# Redesigning a minibinder for a Citrobacter farmeri fimbrial protein

The target is a fimbrial protein from *Citrobacter farmeri*.

Target sequence: MKAKLLGALLMYFTVNSHSYAADPSYNVKFTGKIVSSTCEISTDSTNQTVPLGDHISSDFSAIGVTTQPVNFKIKLMNCSDKVSGASLTFTGDTDTDDATLLALSDTGMGSSGILATGLGVQLLDKNKNSLSLNKPVLSSLTTGDNTLDYYLRYKSTKSVVTAGDATAVMYFDIQYQ

Starting binder: SKRYLIVILPDDYEEEEEEGEDEEGRRLRIKRLRKGNKVLIIIERENGDDYEYELINIEEDED

Predicted complex (target, then binder):
């Protein structure tokens, strides 16, 4: 079904040079279906706000102190029967002391106008095991609707955490299998 | 590659969301996160297979 086609034209040449280029301009009507090996991400999942709570800086009394994890979900709808899994990569700037943590950044929503220091945001899988940023995470998917569970929490990276805004931004992408 | 957004905030914010279209017919979702006089506006635009995000900080002054 290729352009040299049409050749027909003229090629030869009856001067059958038409506006070709666009696939819908073929002389053949295609009736078929391109089967997707993907899912539809829920609009609830495309941009989420995850509140991690207010915390007192003196409660972070050592390196590695964590807060209670907060769940967030990624809903993948209408997964085709051709999809078996997805690779998710969560991306963002990492903490300078612990590269598995998301660095805090100013979202403008903090009340103090300065960032807390000695603290990062830890990403966890559904079993609350640590995940690294900027590294793919594999999940199995089934046909239909799937809900992927993750958690976020603060984690200290220094023995002294300074008070301030503890906001951050993270992105993720999905590659289906 | 498609990128999606997660914003980490403390508690005590109000959230409003509306949908619309830009002048090119692309879907828009606008989320406003409010805490006191501070507002974070998140604009999500569909662009083919991708999402584009714009974050706008506004501080409302009242005397």
């Amino acid at each position: 079904m290729k352009a040299k086609l049409l050749g027909a034209l003229l090629m030869y040449f009856t001067v059958n040079s038409h506006s070709y280029a666009a696939d819908p301009s073929y002389n053949v009507k295609f009736t078929g279906k391109i089967v997707s090996s993907t899912c539809e991400i829920s609009t609830d999942s495309t941009n989420q706000t995850v509140p991690l709570g207010d915390h007192i800086s003196s409660d972070f009394s050592a390196i590695g102190v964590t807060t209670q994890p907060v769940n967030f979900k990624i809903k993948l709808m209408n997964c085709s029967d051709k999809v078996s899994g997805a690779s998710l990569t969560f991306t963002g700037d990492t903490d300078t002391d612990d590269a598995t943590l998301l660095a805090l950044s100013d979202t403008g929503m903090g009340s103090s106008g300065i960032l807390a220091t000695g603290l990062g945001v830890q990403l966890l899988d559904k079993n609350k095991n640590s995940l690294s940023l900027n590294k793919p995470v594999l999940s199995s998917l089934t046909t239909g609707d799937n809900t992927l569970d993750y958690y976020l929490r603060y984690k200290s990276t220094k023995s002294v955490v300074t008070a301030g805004d503890a906001t951050a931004v993270m992105y993720f992408d999905i590659q289906y299998q | 590659s498609k990128r999606y957004l997660i914003v980490i905030l403390p508690d005590d914010y109000e959230e409003e969301e509306e949908e619309g279209e830009d002048e090119e017919g692309r879907r828009l979702r606008i989320k406003r996160l409010r805490k006191g006089n501070k507002v974070l506006i998140i604009i999500e635009r569909e662009n083919g297979d991708d999402y584009e995000y714009e974050l706008i900080n506004i501080e409302e002054d009242e005397d």

All structures and binding outcomes here are computed predictions, not measurements.

## Design 1: Arginine 3 to asparagine, glutamate 44 to aspartate

In the starting binder, our first baseline, Arg3 rests on target Tyr171, and Glu44 hydrogen-bonds to target Thr46 and Asn47. As modeled, the two replacements appear to impair binding and are dropped. Asn3 gains a backbone hydrogen bond with target Phe172, but Asp44 loses both bonds, probably because it is one carbon shorter.

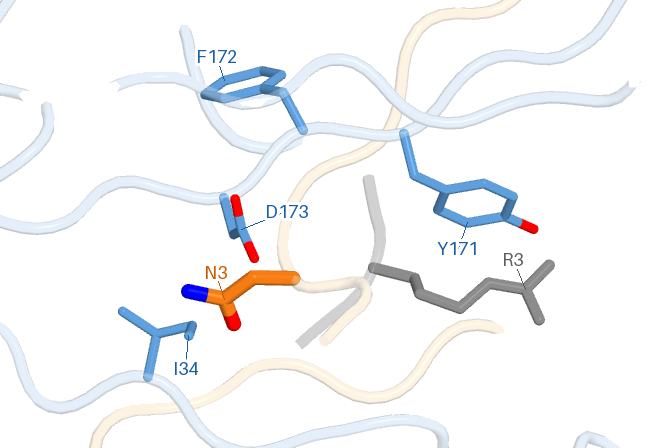
Arginine 3 to asparagine, with the old side chain gray, the new one orange, and target Ile34, Tyr171, Phe172 and Asp173 blue. Only one of the repeated predictions is pictured each time, with dashes for its possible hydrogen bonds; only those that persist from model to model count as bonds in the text.

## Design 2: Lysine 31 to tyrosine, lysine 38 to arginine

Binder Lys31 hydrogen-bonds to the backbone and side chain of target Asn47, while Lys38 lies against target Met109. In predicted binding, the baseline has the advantage. Arg38 shifts to target Gly110 and Ser111, and Tyr31 merely leans on Asn47. The lost bonds to Asn47 may be responsible.

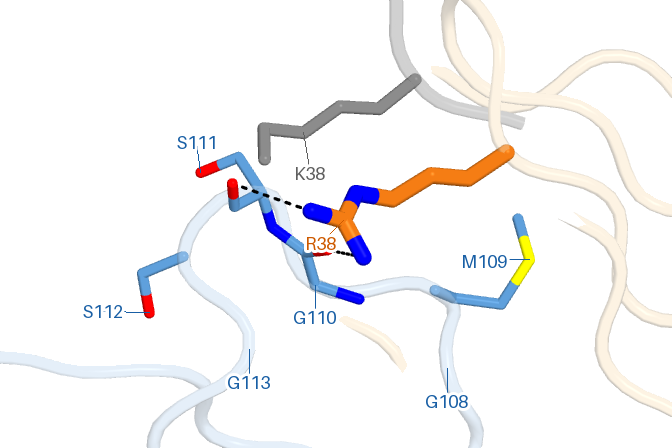
Lysine 38 to arginine, beside target Met109, Gly110 and Ser111.

## Design 3: Leucine 9 to isoleucine, leucine 55 to lysine

Binder Leu9 contacts target Thr49, Met109 and Thr167; Leu55 only grazes target Val169. Consider this pair, which tends to worsen predicted binding. Ile9 trades Thr167 for target Pro51, and binder Lys38, Glu44 and Tyr51 lose contacts. Branching nearer the backbone may fit poorly, although Lys55 could also contribute.

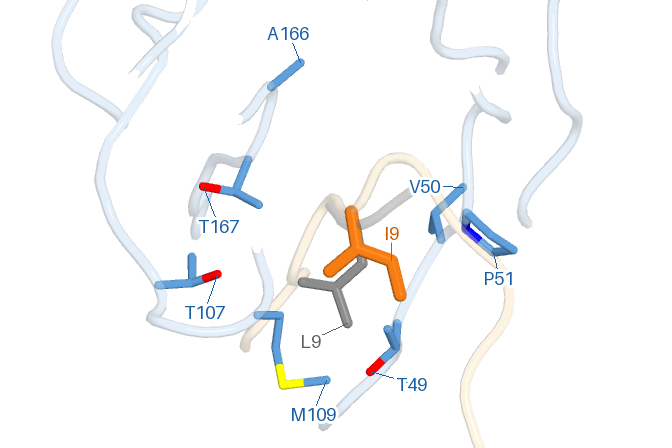
Leucine 9 to isoleucine, among target Thr49, Pro51, Met109 and Thr167.

## Design 4: Isoleucine 8 to serine, tyrosine 53 to leucine

Ile8, in the binder's first strand, nestles against target Leu52, Leu152 and Ala168. Binder Tyr53 hydrogen-bonds to the backbone of target Thr46. The predicted binding call is a large loss, and no reliable complex emerges. Small, polar serine would plausibly leave a hydrophobic pocket unfilled, and leucine lacks tyrosine's hydroxyl.

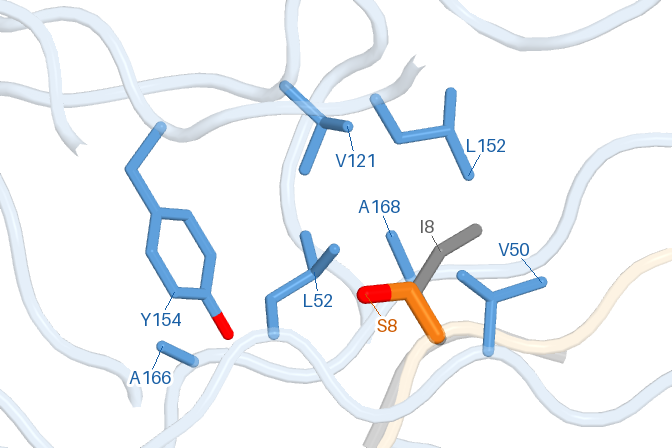
Isoleucine 8 to serine, among target Leu52, Leu152 and Ala168.

## Design 5: Lysine 31 to serine, lysine 38 to leucine

These binder lysines meet target Asn47 and Met109, respectively. What is modeled is the removal of both charges, and it appears to impair binding. Leu38 preserves the Met109 contact, whereas Ser31 hardly reaches Asn47, making position 31 the likelier cause.

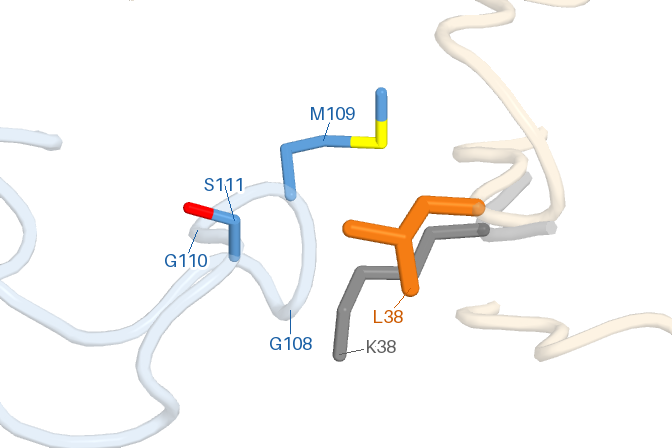
Lysine 38 to leucine, near target Gly108 through Ser111.

## Design 6: Glutamate 44 to threonine

From the binder's fourth strand, Glu44 bridges target Thr46 and Asn47. Threonine versus the baseline gives the baseline the predicted advantage. Thr44 bonds only to Asn47, and binder Arg29 and Lys38 also lose contacts. This single replacement suggests that reaching Thr46 matters.

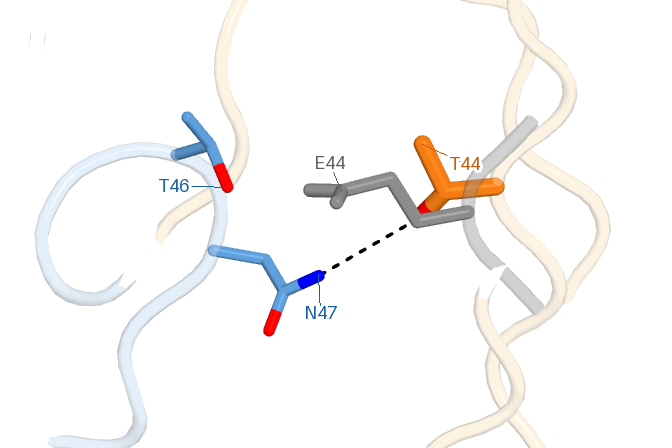
Glutamate 44 to threonine, beside target Thr46 and Asn47.

## Design 7: Tyrosine 4 to glutamine, arginine 29 to aspartate

Binder Tyr4 sits among target Ile41, Thr46, Phe172 and Ile174, while Arg29 hydrogen-bonds to target Thr43 and Thr46. Consider these replacements, which greatly worsen predicted binding. The binder cannot be placed with confidence. Glutamine probably fills the largely hydrophobic site poorly, and aspartate lacks arginine's reach and hydrogen-bond donors.

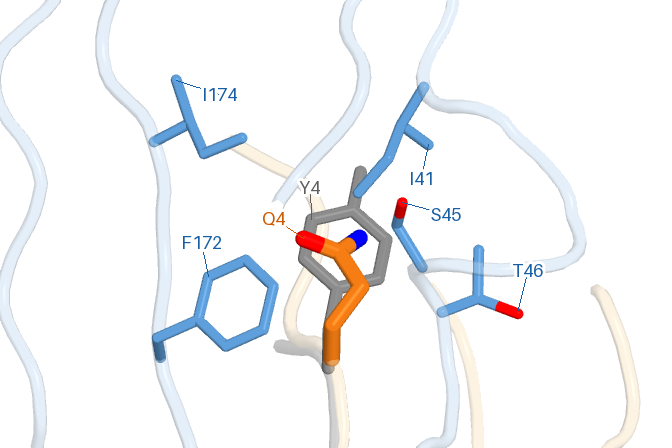
Tyrosine 4 to glutamine, overlaid on the baseline's pose, with target Ile41, Thr46, Phe172 and Ile174.

## Design 8: Lysine 2 to histidine

Lys2, in the binder's opening loop, brushes target Phe172, Asp173 and Ile174. The computed binding call is essentially no change, so the baseline stands. His2 adds a backbone hydrogen bond with Ile174, and binder Arg3 forms a salt bridge with target Asp173. The contacts do not explain why no benefit follows.

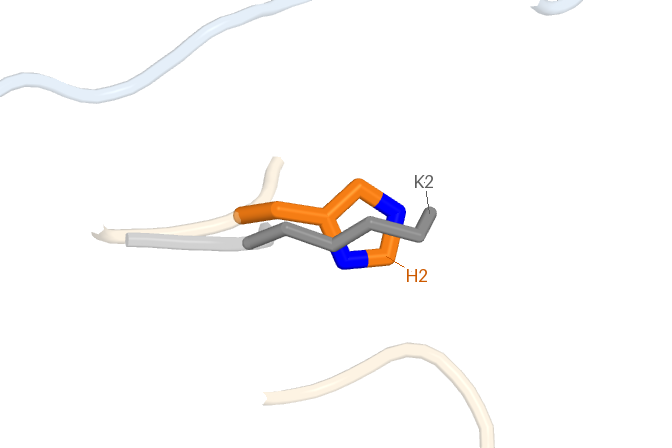
Lysine 2 to histidine, with the old binder overlaid on the new pose and no target residue near enough to draw.

## Design 9: Lysine 31 to isoleucine

From the binder's third strand, Lys31 donates hydrogen bonds to target Asn47. Modeled alone, its replacement appears to impair binding. Ile31 scarcely meets Asn47, and a new contact between binder Tyr53 and target Tyr171 does not compensate. This position seems to need a long, flexible donor.

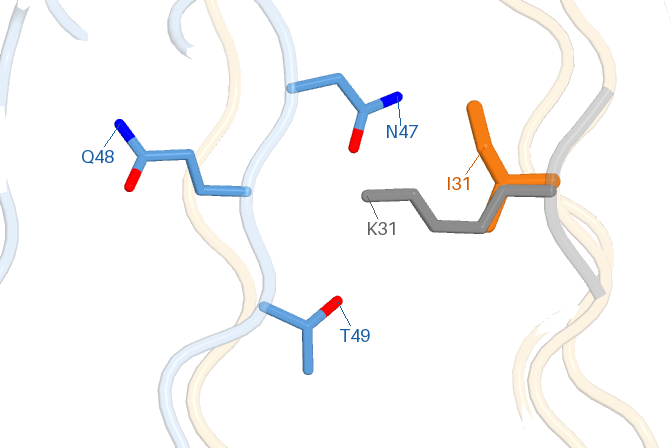
Lysine 31 to isoleucine, near target Asn47, Gln48 and Thr49.

## Design 10: Tyrosine 4 to tryptophan, glutamate 44 to leucine

Binder Tyr4 occupies the site around target Ile41 and Phe172, and Glu44 bonds to target Thr46 and Asn47. The predicted advantage goes to the baseline by a wide margin. With no dependable pose, the reasons are tentative: tryptophan may be too bulky, and leucine's side chain cannot hydrogen-bond.

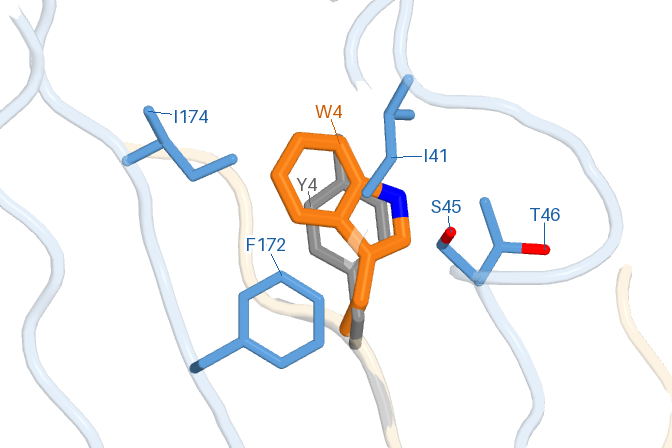
Tyrosine 4 to tryptophan, among target Ile41, Thr46, Phe172 and Ile174.

## Design 11: Proline 10 to aspartate

Pro10, just beyond the binder's first strand, only skims target Pro51, Gly53, Asp54 and Thr167. Consider aspartate here, which tends to improve predicted binding and enters the baseline. Asp10 forms a backbone hydrogen bond with target Asp54 and also bonds to the backbone of target Ala166.

Proline has no backbone NH, so replacing it probably lets the strand pairing extend. The gain comes despite the nearby negative charge of target Asp165 and the loss of binder Leu9's contact with Thr167.

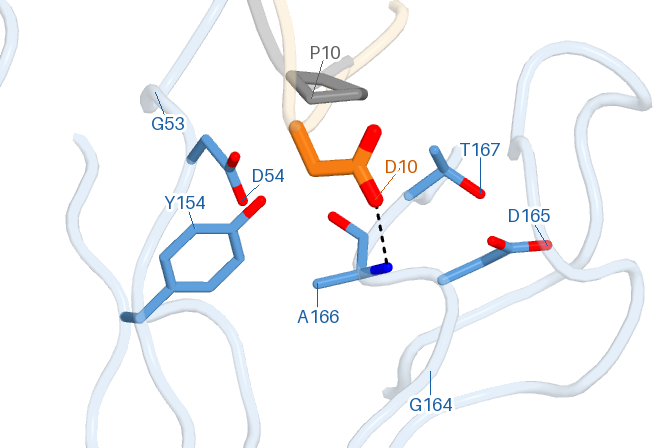
Proline 10 to aspartate, beside target Asp54, Asp165 and Ala166.

## Design 12: Lysine 2 to proline, valine 7 to leucine

Binder Lys2 lies loosely by target Phe172 through Ile174, while Val7 pairs through its backbone with target Gln48 and Val50. The modeled replacements appear to impair binding. Pro2 remains peripheral, and Leu7 keeps the pairing while adding contacts with target Thr49 and Thr107. These contacts leave the loss unexplained.

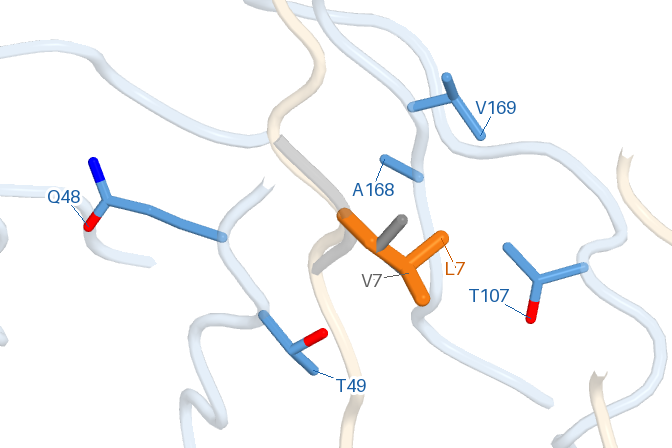
Valine 7 to leucine, near target Gln48, Thr49 and Thr107.

## Design 13: Aspartate 10 to proline, lysine 35 to tyrosine

Binder Asp10 bonds to target Asp54 and Ala166; Lys35 grazes target Met109 and Ser111. Against this design, the baseline has a large predicted advantage. Tyr35 settles against Ser111, but Pro10 gives up both bonds. This supports the reading of design 11, though Tyr35 may share the blame.

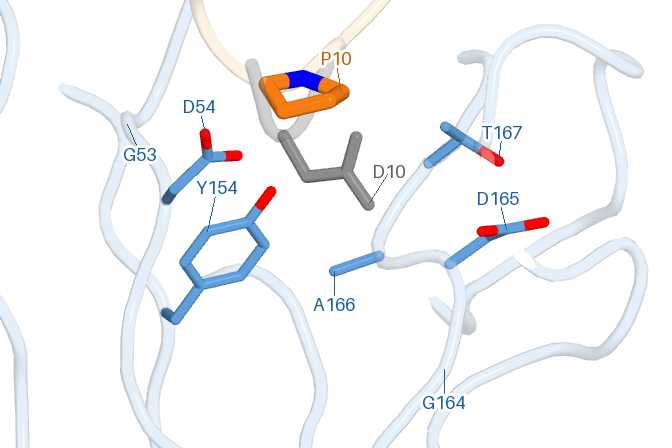
Aspartate 10 to proline, beside target Asp54, Asp165 and Ala166.

## Design 14: Glutamate 44 to glutamine, glutamate 46 to aspartate

Binder Glu44 bonds to target Thr46 and Asn47, whereas binder Glu46 has no lasting target contact. Consider this pair, which tends to improve predicted binding and is carried forward. Gln44 retains the Thr46 bond, and Asp46 stays out of contact. Binder Tyr53 now meets target Tyr171, while several contacts with Asn47 disappear.

Unlike aspartate, threonine and leucine, glutamine keeps both glutamate's length and a polar tip. That may explain why it is tolerated, but neither replacement can be credited alone.

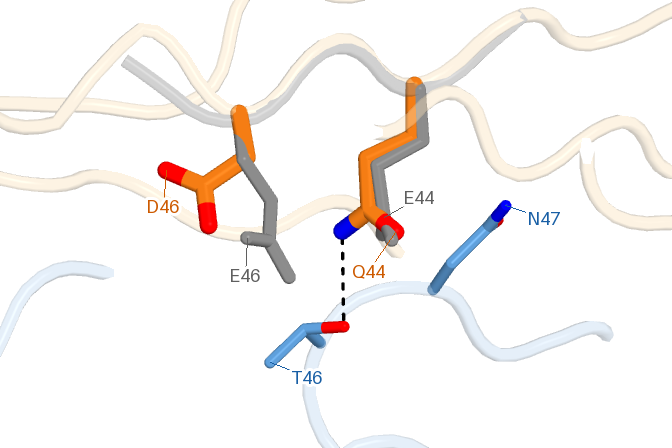
Glutamate 44 to glutamine and glutamate 46 to aspartate, with the old binder overlaid on the new pose, and target Thr46 and Asn47.

## Design 15: Tyrosine 13 to phenylalanine, leucine 33 to valine

Tyr13, in a binder loop, covers target Thr49 and Pro51, and binder Leu33 also touches Thr49. The predicted binding call is a gain, giving a new baseline. Phe13 keeps both contacts, so the hydroxyl seems dispensable. Val33 draws back, while binder Val7 gains Thr49 and Leu9 regains target Thr167. Together, the smaller side chains may let the first strand seat better.

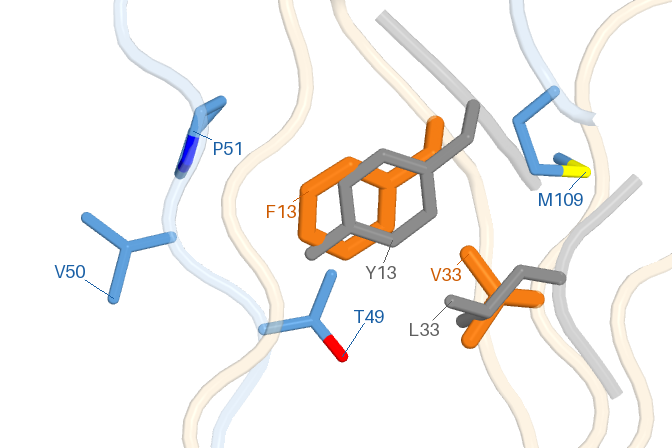
Tyrosine 13 to phenylalanine and leucine 33 to valine, near target Thr49, Pro51 and Met109.

## Design 16: Leucine 9 to lysine, lysine 31 to tyrosine

Binder Leu9 touches target Thr49, Met109 and Thr167, and Lys31 bonds to the backbone of target Asn47. As modeled, the replacements appear to impair binding severely. Lys9 keeps its backbone pairing but loses Thr167, and Tyr31 loses the hydrogen bond. Placing a charge beside Met109 may add to the cost.

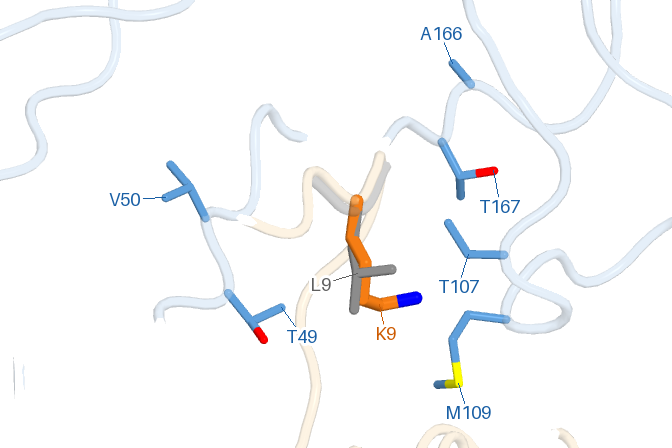
Leucine 9 to lysine, among target Thr49, Met109 and Thr167.

## Design 17: Glutamate 15 to methionine, valine 39 to leucine

Binder Glu15 and Val39 make only glancing contact with target Thr49 and Met109, respectively. The predicted comparison favors the baseline. Leu39 stays marginal, but Met15 presses on Thr49, while binder Val7 and Leu9 lose the contacts gained in design 15. Methionine may compete with the first strand for space.

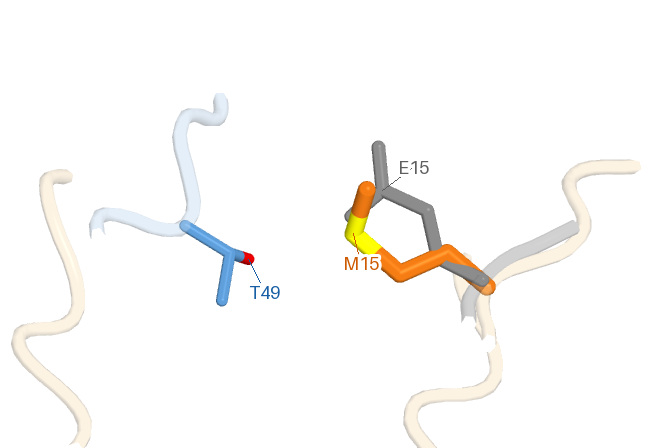
Glutamate 15 to methionine, beside target Thr49.

## Design 18: Leucine 9 to phenylalanine

Binder Leu9 fits among target Thr49, Met109 and Thr167. Consider an aromatic ring here, which tends to worsen predicted binding. Despite new contacts elsewhere, Phe9 loses Thr167 and binder Val7 loses Thr49. Isoleucine and lysine also missed Thr167, yet design 11 improved without it, so leucine's overall shape probably matters more than that one contact.

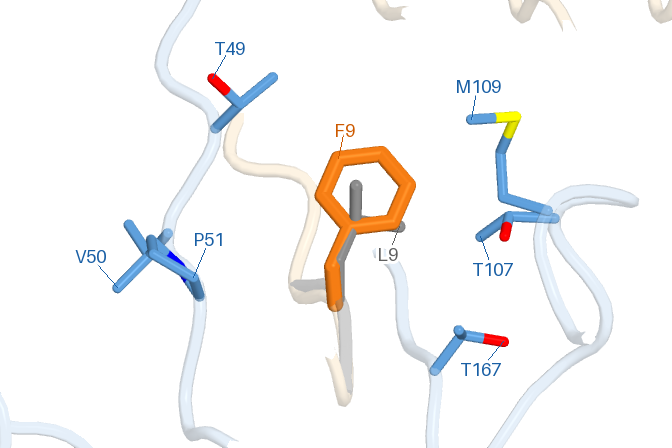
Leucine 9 to phenylalanine, among target Thr49, Met109 and Thr167.

## Design 19: Arginine 3 to glutamine, isoleucine 42 to threonine

Binder Arg3 lies on target Tyr171, and Ile42 brushes target Asn47 and Thr49. The computed binding call is a loss. Gln3 keeps Tyr171, while Thr42 moves against Asn47 and binder Lys31 trades its packing there for a bond to Thr49. The contacts offer no clear cause.

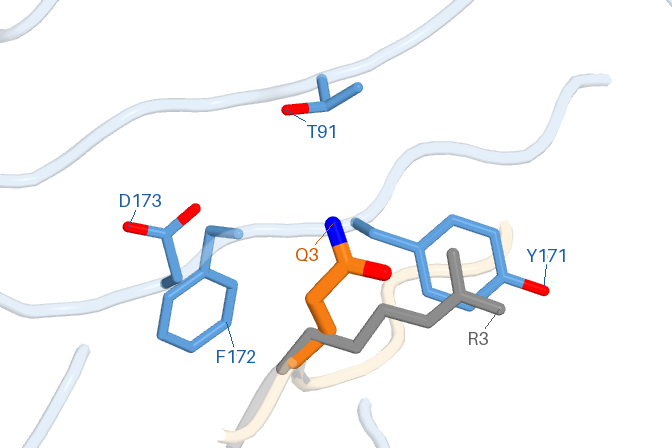
Arginine 3 to glutamine, near target Tyr171, Phe172 and Asp173.

## What the target wants from a binder

Design 15 is the best overall, with a confidently modeled interface and far better predicted binding than the start. It carries Asp10, Phe13, Val33, Gln44 and Asp46.

Final binder: SKRYLIVILDDDFEEEEEEGEDEEGRRLRIKRVRKGNKVLIIIQRDNGDDYEYELINIEEDED

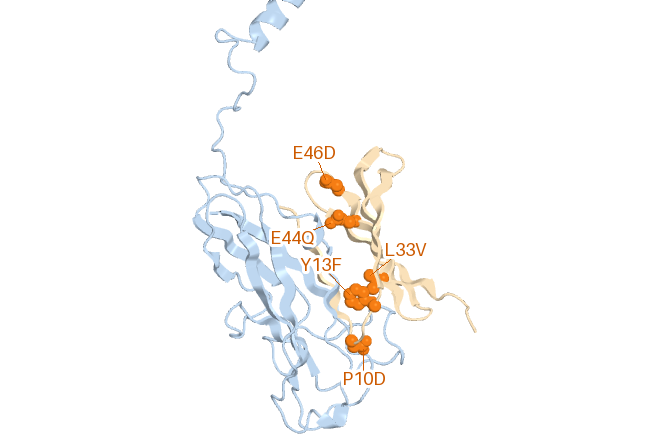
The final complex, with the target pale blue, the binder pale orange and side chains that differ from the start as orange spheres.

The predictions favor a strand, binder residues 4 to 9, that pairs with the target backbone on both sides: Thr46 to Leu52 along one edge and Ala168 to Phe172 along the other. Binder Tyr4, Ile6 and Ile8 fill the hydrophobic groove between them. Leucine is the best residue tried at position 9, and aspartate at position 10 extends the backbone bonding.

Around this strand, the predictions favor long polar side chains, with binder Lys31 reaching target Asn47 and Gln44 reaching target Thr46. Binder Phe13 covers target Thr49 and Pro51, while binder Lys38 and Leu40 rest against target Met109.

The predictions argue against proline at binder position 10, phenylalanine at 9, and shorter or nonpolar side chains at 31 and 44. Glutamine or tryptophan at 4, serine at 8 and lysine at 9 also look risky, although each appears only alongside another replacement. Extra peripheral contacts alone do not reliably improve predicted binding.